# Nanobody variants against an MmcQ-like protein

The target is an MmcQ-like protein from Bacteroidota.

Target sequence: MYIERLREYCLSLPHVLESFPFDETTLVFKVGGKIFALIGLEHSPGYICLKCDPDEAIRLREHYSAVEAAYHMNKTHWNGITLGRDMPLEEVKRWVKHSYDLVYSRLSKQARQALIDNTTTQ

Starting nanobody, numbered sequentially along the chain: EVQLVESGGGLVQPGGSLTLSCAASGFTVTDVPTAWYRQAPGKKRELVAGVRPDGKTNYMDSVKGRFTISRDNAKNSVYLQMNSLRAEDTAVYYCAALVSGEDIDIYWGQGTLVTVSS

Predicted structure:
């Protein structure tokens, strides 16, 4: 339930593509060829990695037991969130949007133009 | 700079074996997910085998029991041991890694051709 609703939210954002690049259980969401969300489907009830402003990332880890430095990822910029714990789903969606915005803002003008031209990036 | 360089491809008869190598630079292979993909002419690129940082492996159904993915920390390399090769294994094989910095990207090698033919 949480994973499907979160997947639907990720796909509702502009120009988002999903894939399983490394196994059948790691779902990846991209915009402009860049990853903004990664969902581990084998976790129960679910686990999502999201890019976060470094100061906010620390604050979230201190405030929510659900939030930790992302497993095997850059710990300064990426949080892992265990779903179904102390962060409500609607707030998880807010942090998905935050991650998307951070990734989108770093896209080059050329990459943004490619999205407008409906060109798929890898 | 992140680089992945595949080698070990070639012509082999059905039932034969090959070992593919992927030499990595710019990151440590055991810190990130890595995988082998293949692409046959006119087909989409497909995931063949993967290994997670914790060592857990996965394989597509058609290669289970015939292919083995492994890593060598000392050489910073990823391998694909291919045994009992079949004509349908003919493809360009690509090494891939999910490397994280401030951004996360999937990096690809340029590929190595494997041809299984009598």
């Amino acid at each position: 339930m949480y994973i499907e609703r979160l997947r639907e939210y990720c796909l509702s954002l502009p120009h988002v593509l999903e894939s399983f690049p490394f196994d059948e259980t790691t779902l990846v969401f991209k915009v402009g060829g860049k990853i903004f969300a990664l969902i581990g489907l084998e976790h129960s009830p679910g686990y999502i990695c999201l890019k976060c402003d470094p100061d906010e990332a620390i604050r979230l880890r201190e405030h929510y037991s659900a939030v930790e430095a992302a497993y095997h990822m850059n710990k300064t910029h990426w949080n892992g969130i265990t779903l179904g714990r102390d962060m409500p789903l609607e707030e998880v969606k807010r942090w998905v949007k935050h991650s998307y915005d951070l990734v989108y803002s770093r896209l080059s003008k050329q990459a943004r133009q490619a999205l407008i031209d409906n060109t798929t990036t890898q | 700079e992140v680089q992945l360089v595949e080698s070990g491809g070639g012509l082999v008869q059905p039932g034969g074996s090959l070992t593919l190598s992927c030499a990595a630079s710019g990151f440590t292979v055991t810190d990130v997910p890595t995988a082998w993909y293949r692409q046959a002419p006119g087909k989409k690129r497909e995931l063949v085998a993967g290994v997670r940082p914790d060592g857990k492996t996965n394989y597509m159904d058609s290669v289970k029991g015939r292919f083995t993915i492994s890593r060598d920390n000392a050489k910073n390399s990823v391998y694909l041991q291919m045994n009992s090769l079949r004509a349908e294994d003919t493809a360009v094989y690509y090494c891939a890694a999910l490397v994280s910095g401030e951004d996360i990207d999937i990096y690809w090698g340029q590929g190595t051709l494997v041809t299984v033919s009598s």

Every structure and outcome here is a computed prediction, and none comes from a measurement.

## CDR3 and CDR1

Q: What happens when the binder takes two CDR3 mutations, alanine 96 to methionine and isoleucine 104 to glutamate?

A: Predicted affinity is lower. Ile104 lies against target Ile35, Met73 and Trp78, while Ala96 grazes target Phe22. The mutant cannot be placed reliably. A charge probably suits that hydrophobic patch poorly, but the bulkier methionine may share the blame.

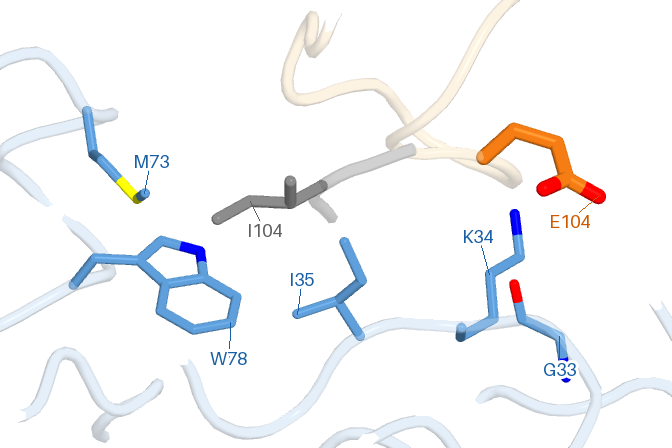
Isoleucine 104 to glutamate, overlaid on the parent pose near target Ile35, Met73 and Trp78, with the old side chain gray, the new orange and the target blue. These views use one predicted model apiece and draw its polar contacts as dashes; the description keeps to bonds found in a majority of the models.

Q: How does proline 33 to phenylalanine fare in CDR1?

A: The modelled interface improves greatly, and this mutant becomes the parent sequence. Proline contacts target Phe22, whereas phenylalanine also reaches target Thr26. The larger ring plausibly buries more surface.

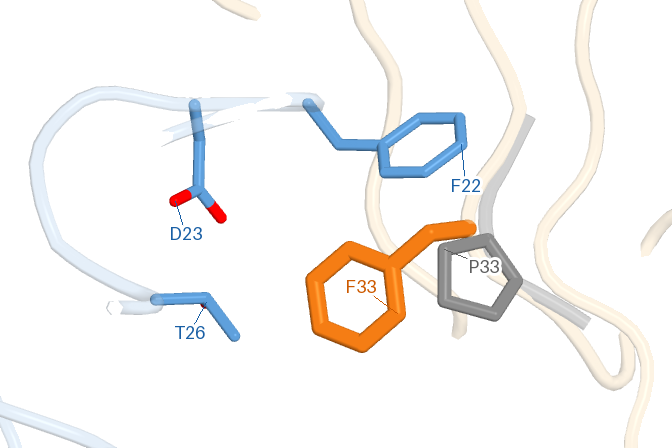
Proline 33 to phenylalanine, beside target Phe22, Asp23 and Thr26.

Q: What does glutamate 102 to leucine do?

A: The mutant is predicted to bind more weakly. Leucine still rests against target His77 and Arg106, but the salt bridges to target Lys51 and Arg106 disappear, as does a backbone hydrogen bond to Trp78. Packing alone seems insufficient at this basic site.

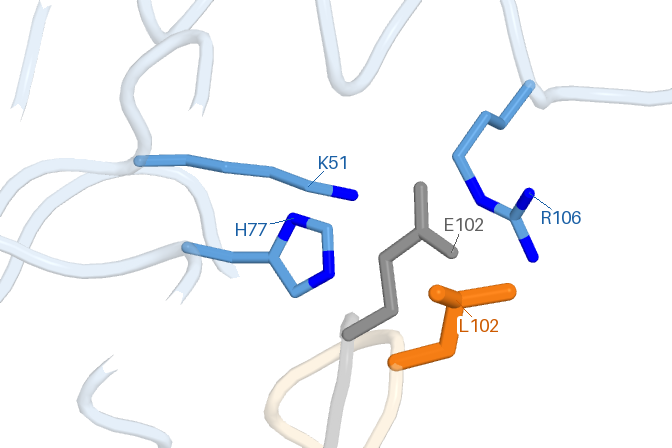
Glutamate 102 to leucine, with target Lys51, His77 and Arg106.

Q: What follows from isoleucine 104 to phenylalanine?

A: It comes out behind in the prediction. The ring keeps the hydrophobic contacts and adds target Leu38, but binder Glu102 loses its salt bridge to target Lys51. The extra bulk may nudge the loop.

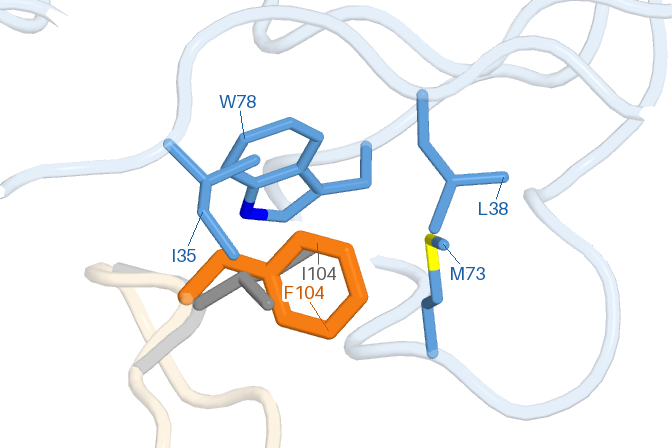
Isoleucine 104 to phenylalanine, among target Ile35, Leu38, Met73 and Trp78.

Q: How do arginine 52 to glutamine, alanine 96 to lysine and aspartate 103 to glutamine fare together?

A: Predicted affinity is far lower, and no dependable pose emerges. In the parent, Arg52 pairs with target Glu42, Ala96 touches target Phe22, and Asp103 pairs with target Lys34, Lys51 and Arg106. Removing salt bridges and crowding a charge against a ring could both contribute.

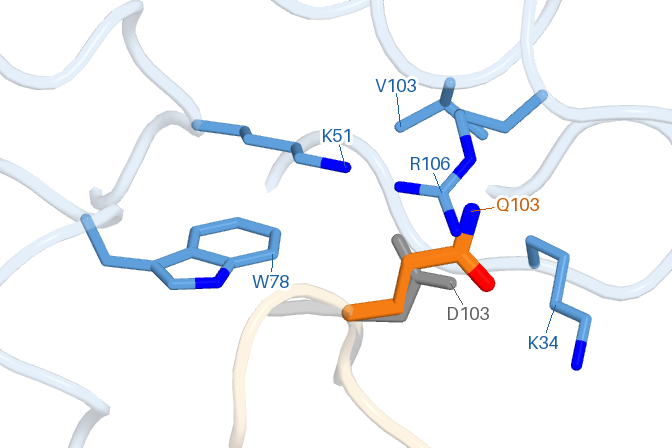
Aspartate 103 to glutamine, near target Lys34, Lys51 and Arg106.

Q: What about glycine 101 to arginine with isoleucine 104 to valine?

A: This mutant is predicted to bind more tightly and becomes the parent sequence. Valine meets the same hydrophobic trio as isoleucine, and arginine, like glycine, only brushes target Asn74 and Trp78. Binder Glu102 loses a backbone hydrogen bond to target Lys51. These contacts do not explain the gain.

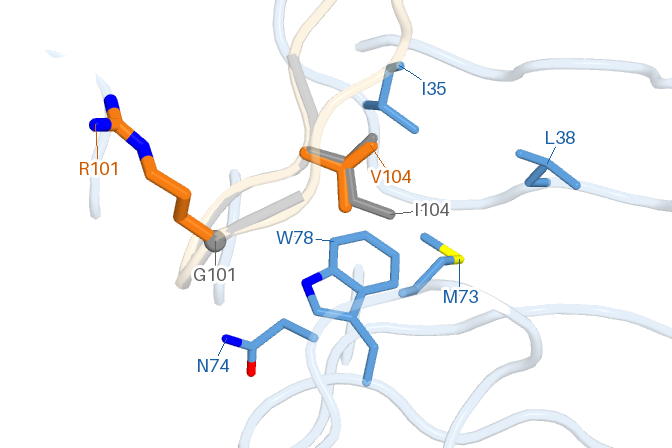
Isoleucine 104 to valine and glycine 101 to arginine, near target Ile35, Met73, Asn74 and Trp78.

## Around the target's Phe22 and His72 loops

Q: What is the effect of aspartate 31 to asparagine plus asparagine 58 to arginine?

A: The modelled interface deteriorates sharply. Binder position 31 loses its backbone hydrogen bond to target His72. Arg58 stays against target Asp23 but lacks asparagine's bond to the target Phe22 backbone. Salt bridges from binder Lys56 and Asp103 to target Glu42 and Lys34 also go, so several losses may add up.

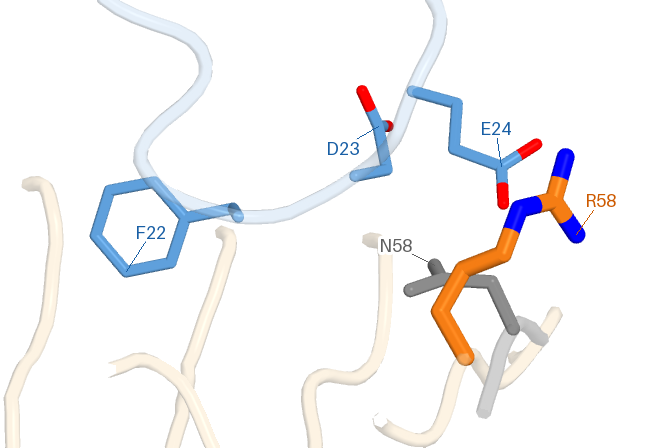
Asparagine 58 to arginine, beside target Phe22, Asp23 and Glu24.

Q: How does a mutant with aspartate 31 to threonine, arginine 101 to tyrosine and valine 104 to isoleucine compare?

A: It comes out far behind in the prediction. Tyr101 gains a backbone hydrogen bond to target Asn74, Ile104 keeps the hydrophobic contacts, and binder Leu98 reaches target Met73. The bond from position 31 to target His72 is lost again, suggesting that Asp31 matters, though neither mutant isolates it.

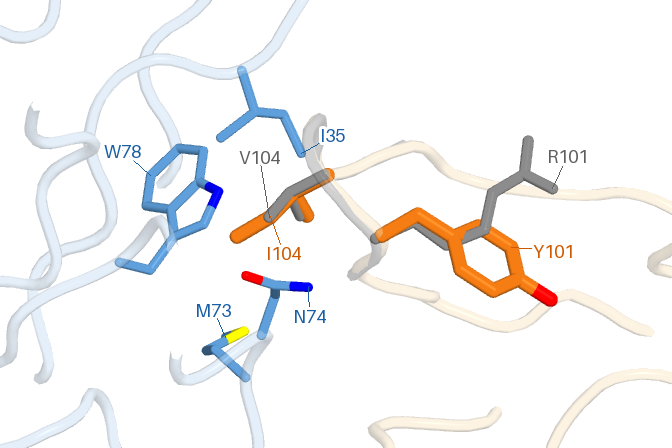
Valine 104 to isoleucine and arginine 101 to tyrosine, with target Ile35, Met73, Asn74 and Trp78.

Q: What comes of proline 53 to threonine with alanine 96 to leucine?

A: Predicted affinity is much lower. Position 53 leaves target His72 and the pose shifts. Leu96 contacts target Phe22, but binder Phe33 and Ala35 lose that ring, and new contacts elsewhere apparently fail to compensate. Leucine may be too large here, or the proline may help set the pose.

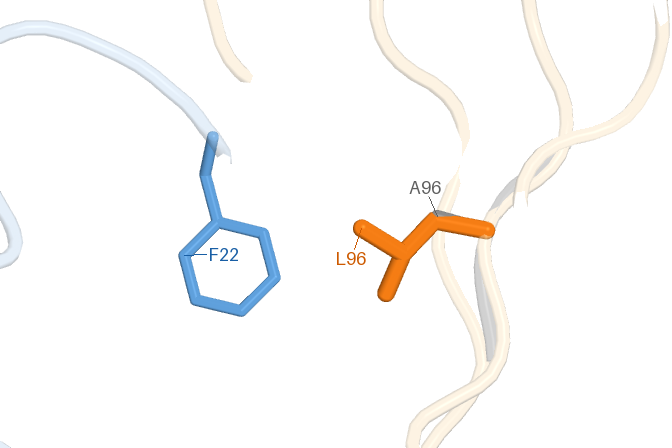
Alanine 96 to leucine at target Phe22, with the old binder overlaid on the new pose.

Q: What does serine 100 to methionine do?

A: Binding is predicted to be weaker. Methionine touches target His72 and Met73 but lacks the hydroxyl that bonds to the target Asn74 backbone. Binder Glu102 trades its salt bridge to target Lys51 for a backbone hydrogen bond, and binder Asp103 loses its bridge to target Lys34. Serine may help position CDR3.

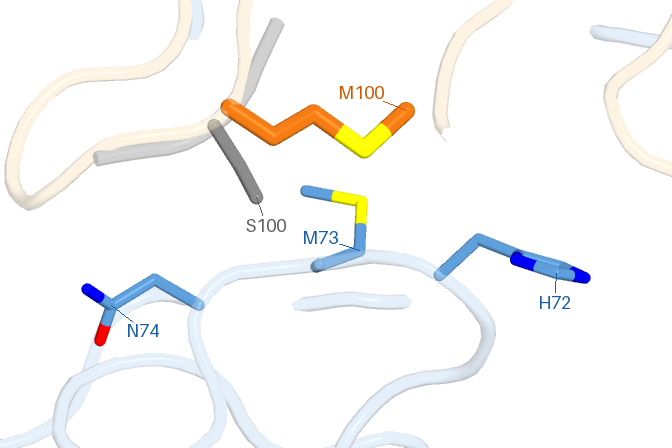
Serine 100 to methionine, beside target His72, Met73 and Asn74.

Q: How do asparagine 58 to tyrosine, valine 104 to asparagine and isoleucine 106 to tyrosine perform?

A: They fall far behind in the prediction, leaving the pose uncertain. The mutations replace a hydrogen-bond partner of target Phe22, put a polar group at the hydrophobic patch, and enlarge a residue lying on target Pro21 and Phe22. Any of these could be responsible.

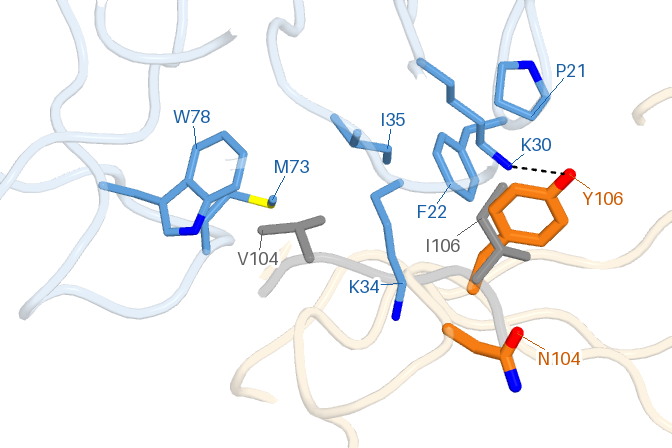
Isoleucine 106 to tyrosine and valine 104 to asparagine, near target Pro21, Phe22, Ile35, Met73 and Trp78.

Q: What about alanine 35 to threonine?

A: The mutant is predicted to bind far more weakly. Both residues sit against target Phe22, so the contacts alone give no reason. There may be too little room for a branched, partly polar side chain.

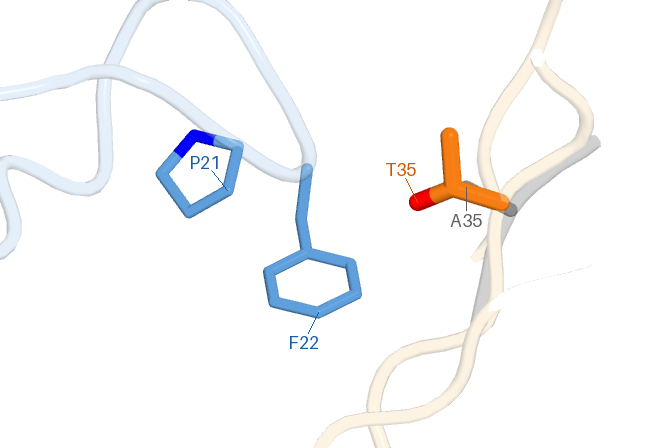
Alanine 35 to threonine, beside target Pro21 and Phe22.

## Across the three CDRs

Q: What results from phenylalanine 33 to histidine, valine 104 to leucine and aspartate 105 to glutamate?

A: Predicted affinity is about the same, so the parent sequence stays. Histidine still presents a ring to target Phe22 and Thr26, leucine covers the hydrophobic patch, and glutamate keeps the salt bridge to target Lys34. The chemistry is largely preserved, although opposing effects could also cancel.

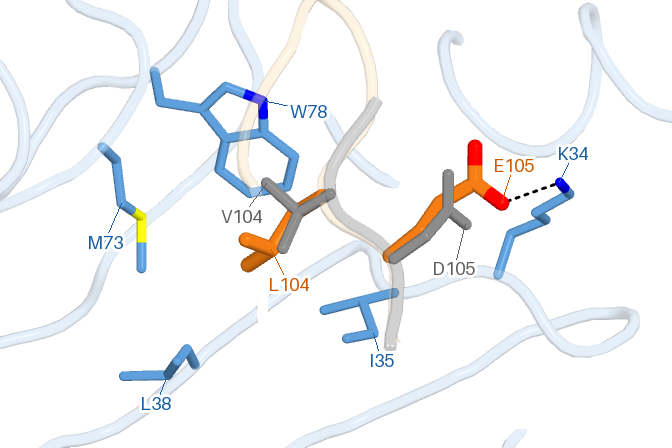
Valine 104 to leucine and aspartate 105 to glutamate, with target Lys34, Ile35, Met73 and Trp78.

Q: How does phenylalanine 33 to isoleucine with arginine 52 to histidine fare?

A: The modelled interface deteriorates greatly. Isoleucine retains target Phe22 but misses Thr26. Histidine hydrogen-bonds to target Asp23 in place of arginine's salt bridge to target Glu42. Shorter reach at either position may be the cause.

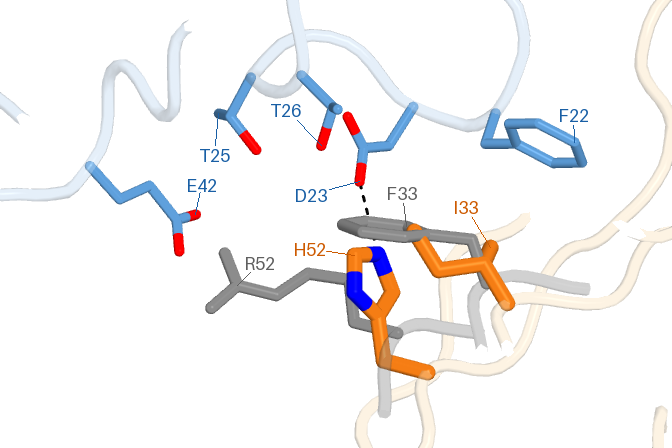
Arginine 52 to histidine and phenylalanine 33 to isoleucine, near target Phe22, Asp23, Thr26 and Glu42.

Q: What happens with threonine 34 to alanine, arginine 101 to glycine and valine 104 to leucine?

A: Predicted affinity is higher, making this the parent sequence. Gly101 forms a backbone hydrogen bond to target Trp78, Leu104 keeps valine's partners, and position 34 still only skims target Phe22. Binder Glu102 swaps its salt bridge to target Lys51 for a backbone hydrogen bond. CDR3 may settle better, but no single mutation can be credited.

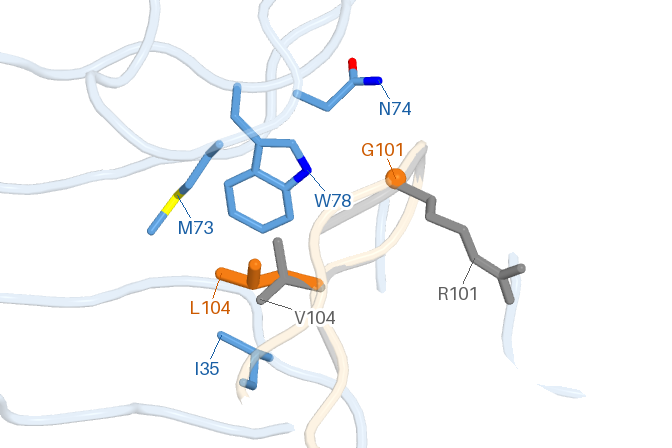
Valine 104 to leucine and arginine 101 to glycine, with target Ile35, Met73, Asn74 and Trp78.

Q: What do alanine 34 to serine, glycine 50 to glutamate and asparagine 58 to threonine do?

A: Much weaker binding is predicted. Glu50 lies close to target Asp23, where like charges probably repel. Thr58 lacks the bond to the target Phe22 backbone, Ser34 makes no lasting contact, and binder Phe33 loses target Thr26. Their shares cannot be separated.

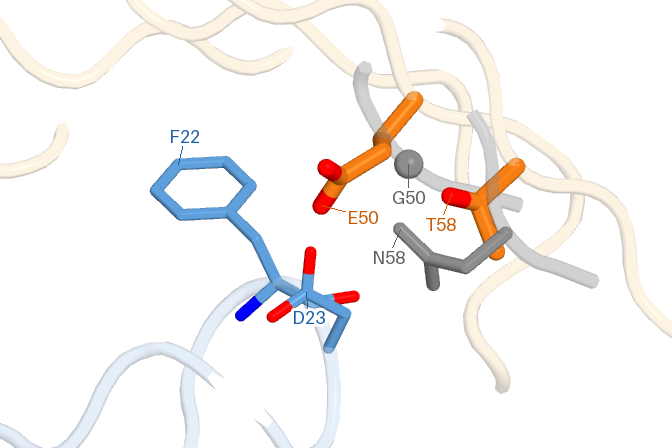
Glycine 50 to glutamate and asparagine 58 to threonine, beside target Phe22 and Asp23.

## The whole interface

The best design carries proline 33 to phenylalanine, threonine 34 to alanine and isoleucine 104 to leucine. It comes out far ahead of the start in the prediction, with a confidently modelled interface.

Final sequence: EVQLVESGGGLVQPGGSLTLSCAASGFTVTDVFAAWYRQAPGKKRELVAGVRPDGKTNYMDSVKGRFTISRDNAKNSVYLQMNSLRAEDTAVYYCAALVSGEDLDIYWGQGTLVTVSS

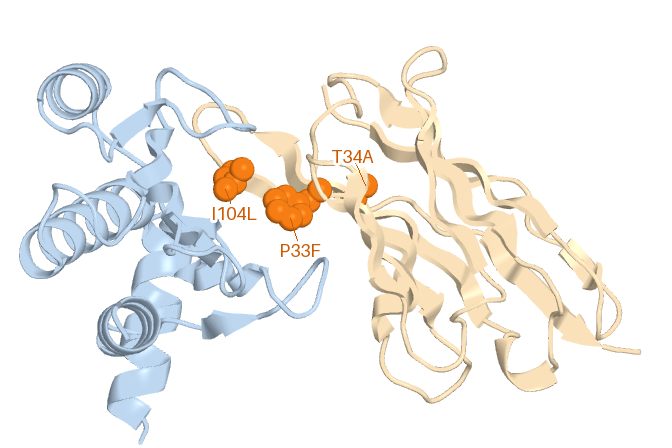
The final complex, with the target pale blue, the binder pale orange and side chains that differ from the start as orange spheres.

The predictions favor surrounding target Phe22 with a ring at binder position 33, a small Ala35, and hydrophobic Leu47, Leu98 and Ile106. The target's Ile35, Met73 and Trp78 patch suits an aliphatic residue at binder position 104, while its Lys34, Lys51 and Arg106 suit acidic residues at binder positions 102, 103 and 105. Binder Tyr37, Asn58 and Ser100 supply hydrogen bonds to the target backbone, and Arg52 ends up paired with target Asp23.

Single mutations argue against threonine at binder position 35, methionine at 100, leucine at 102 and phenylalanine at 104. Less certainly, the combined mutants favor keeping Asp31, Arg52, Pro53 and Asn58, and avoiding bulk at 96, polar groups at 104 and negative charge at 50.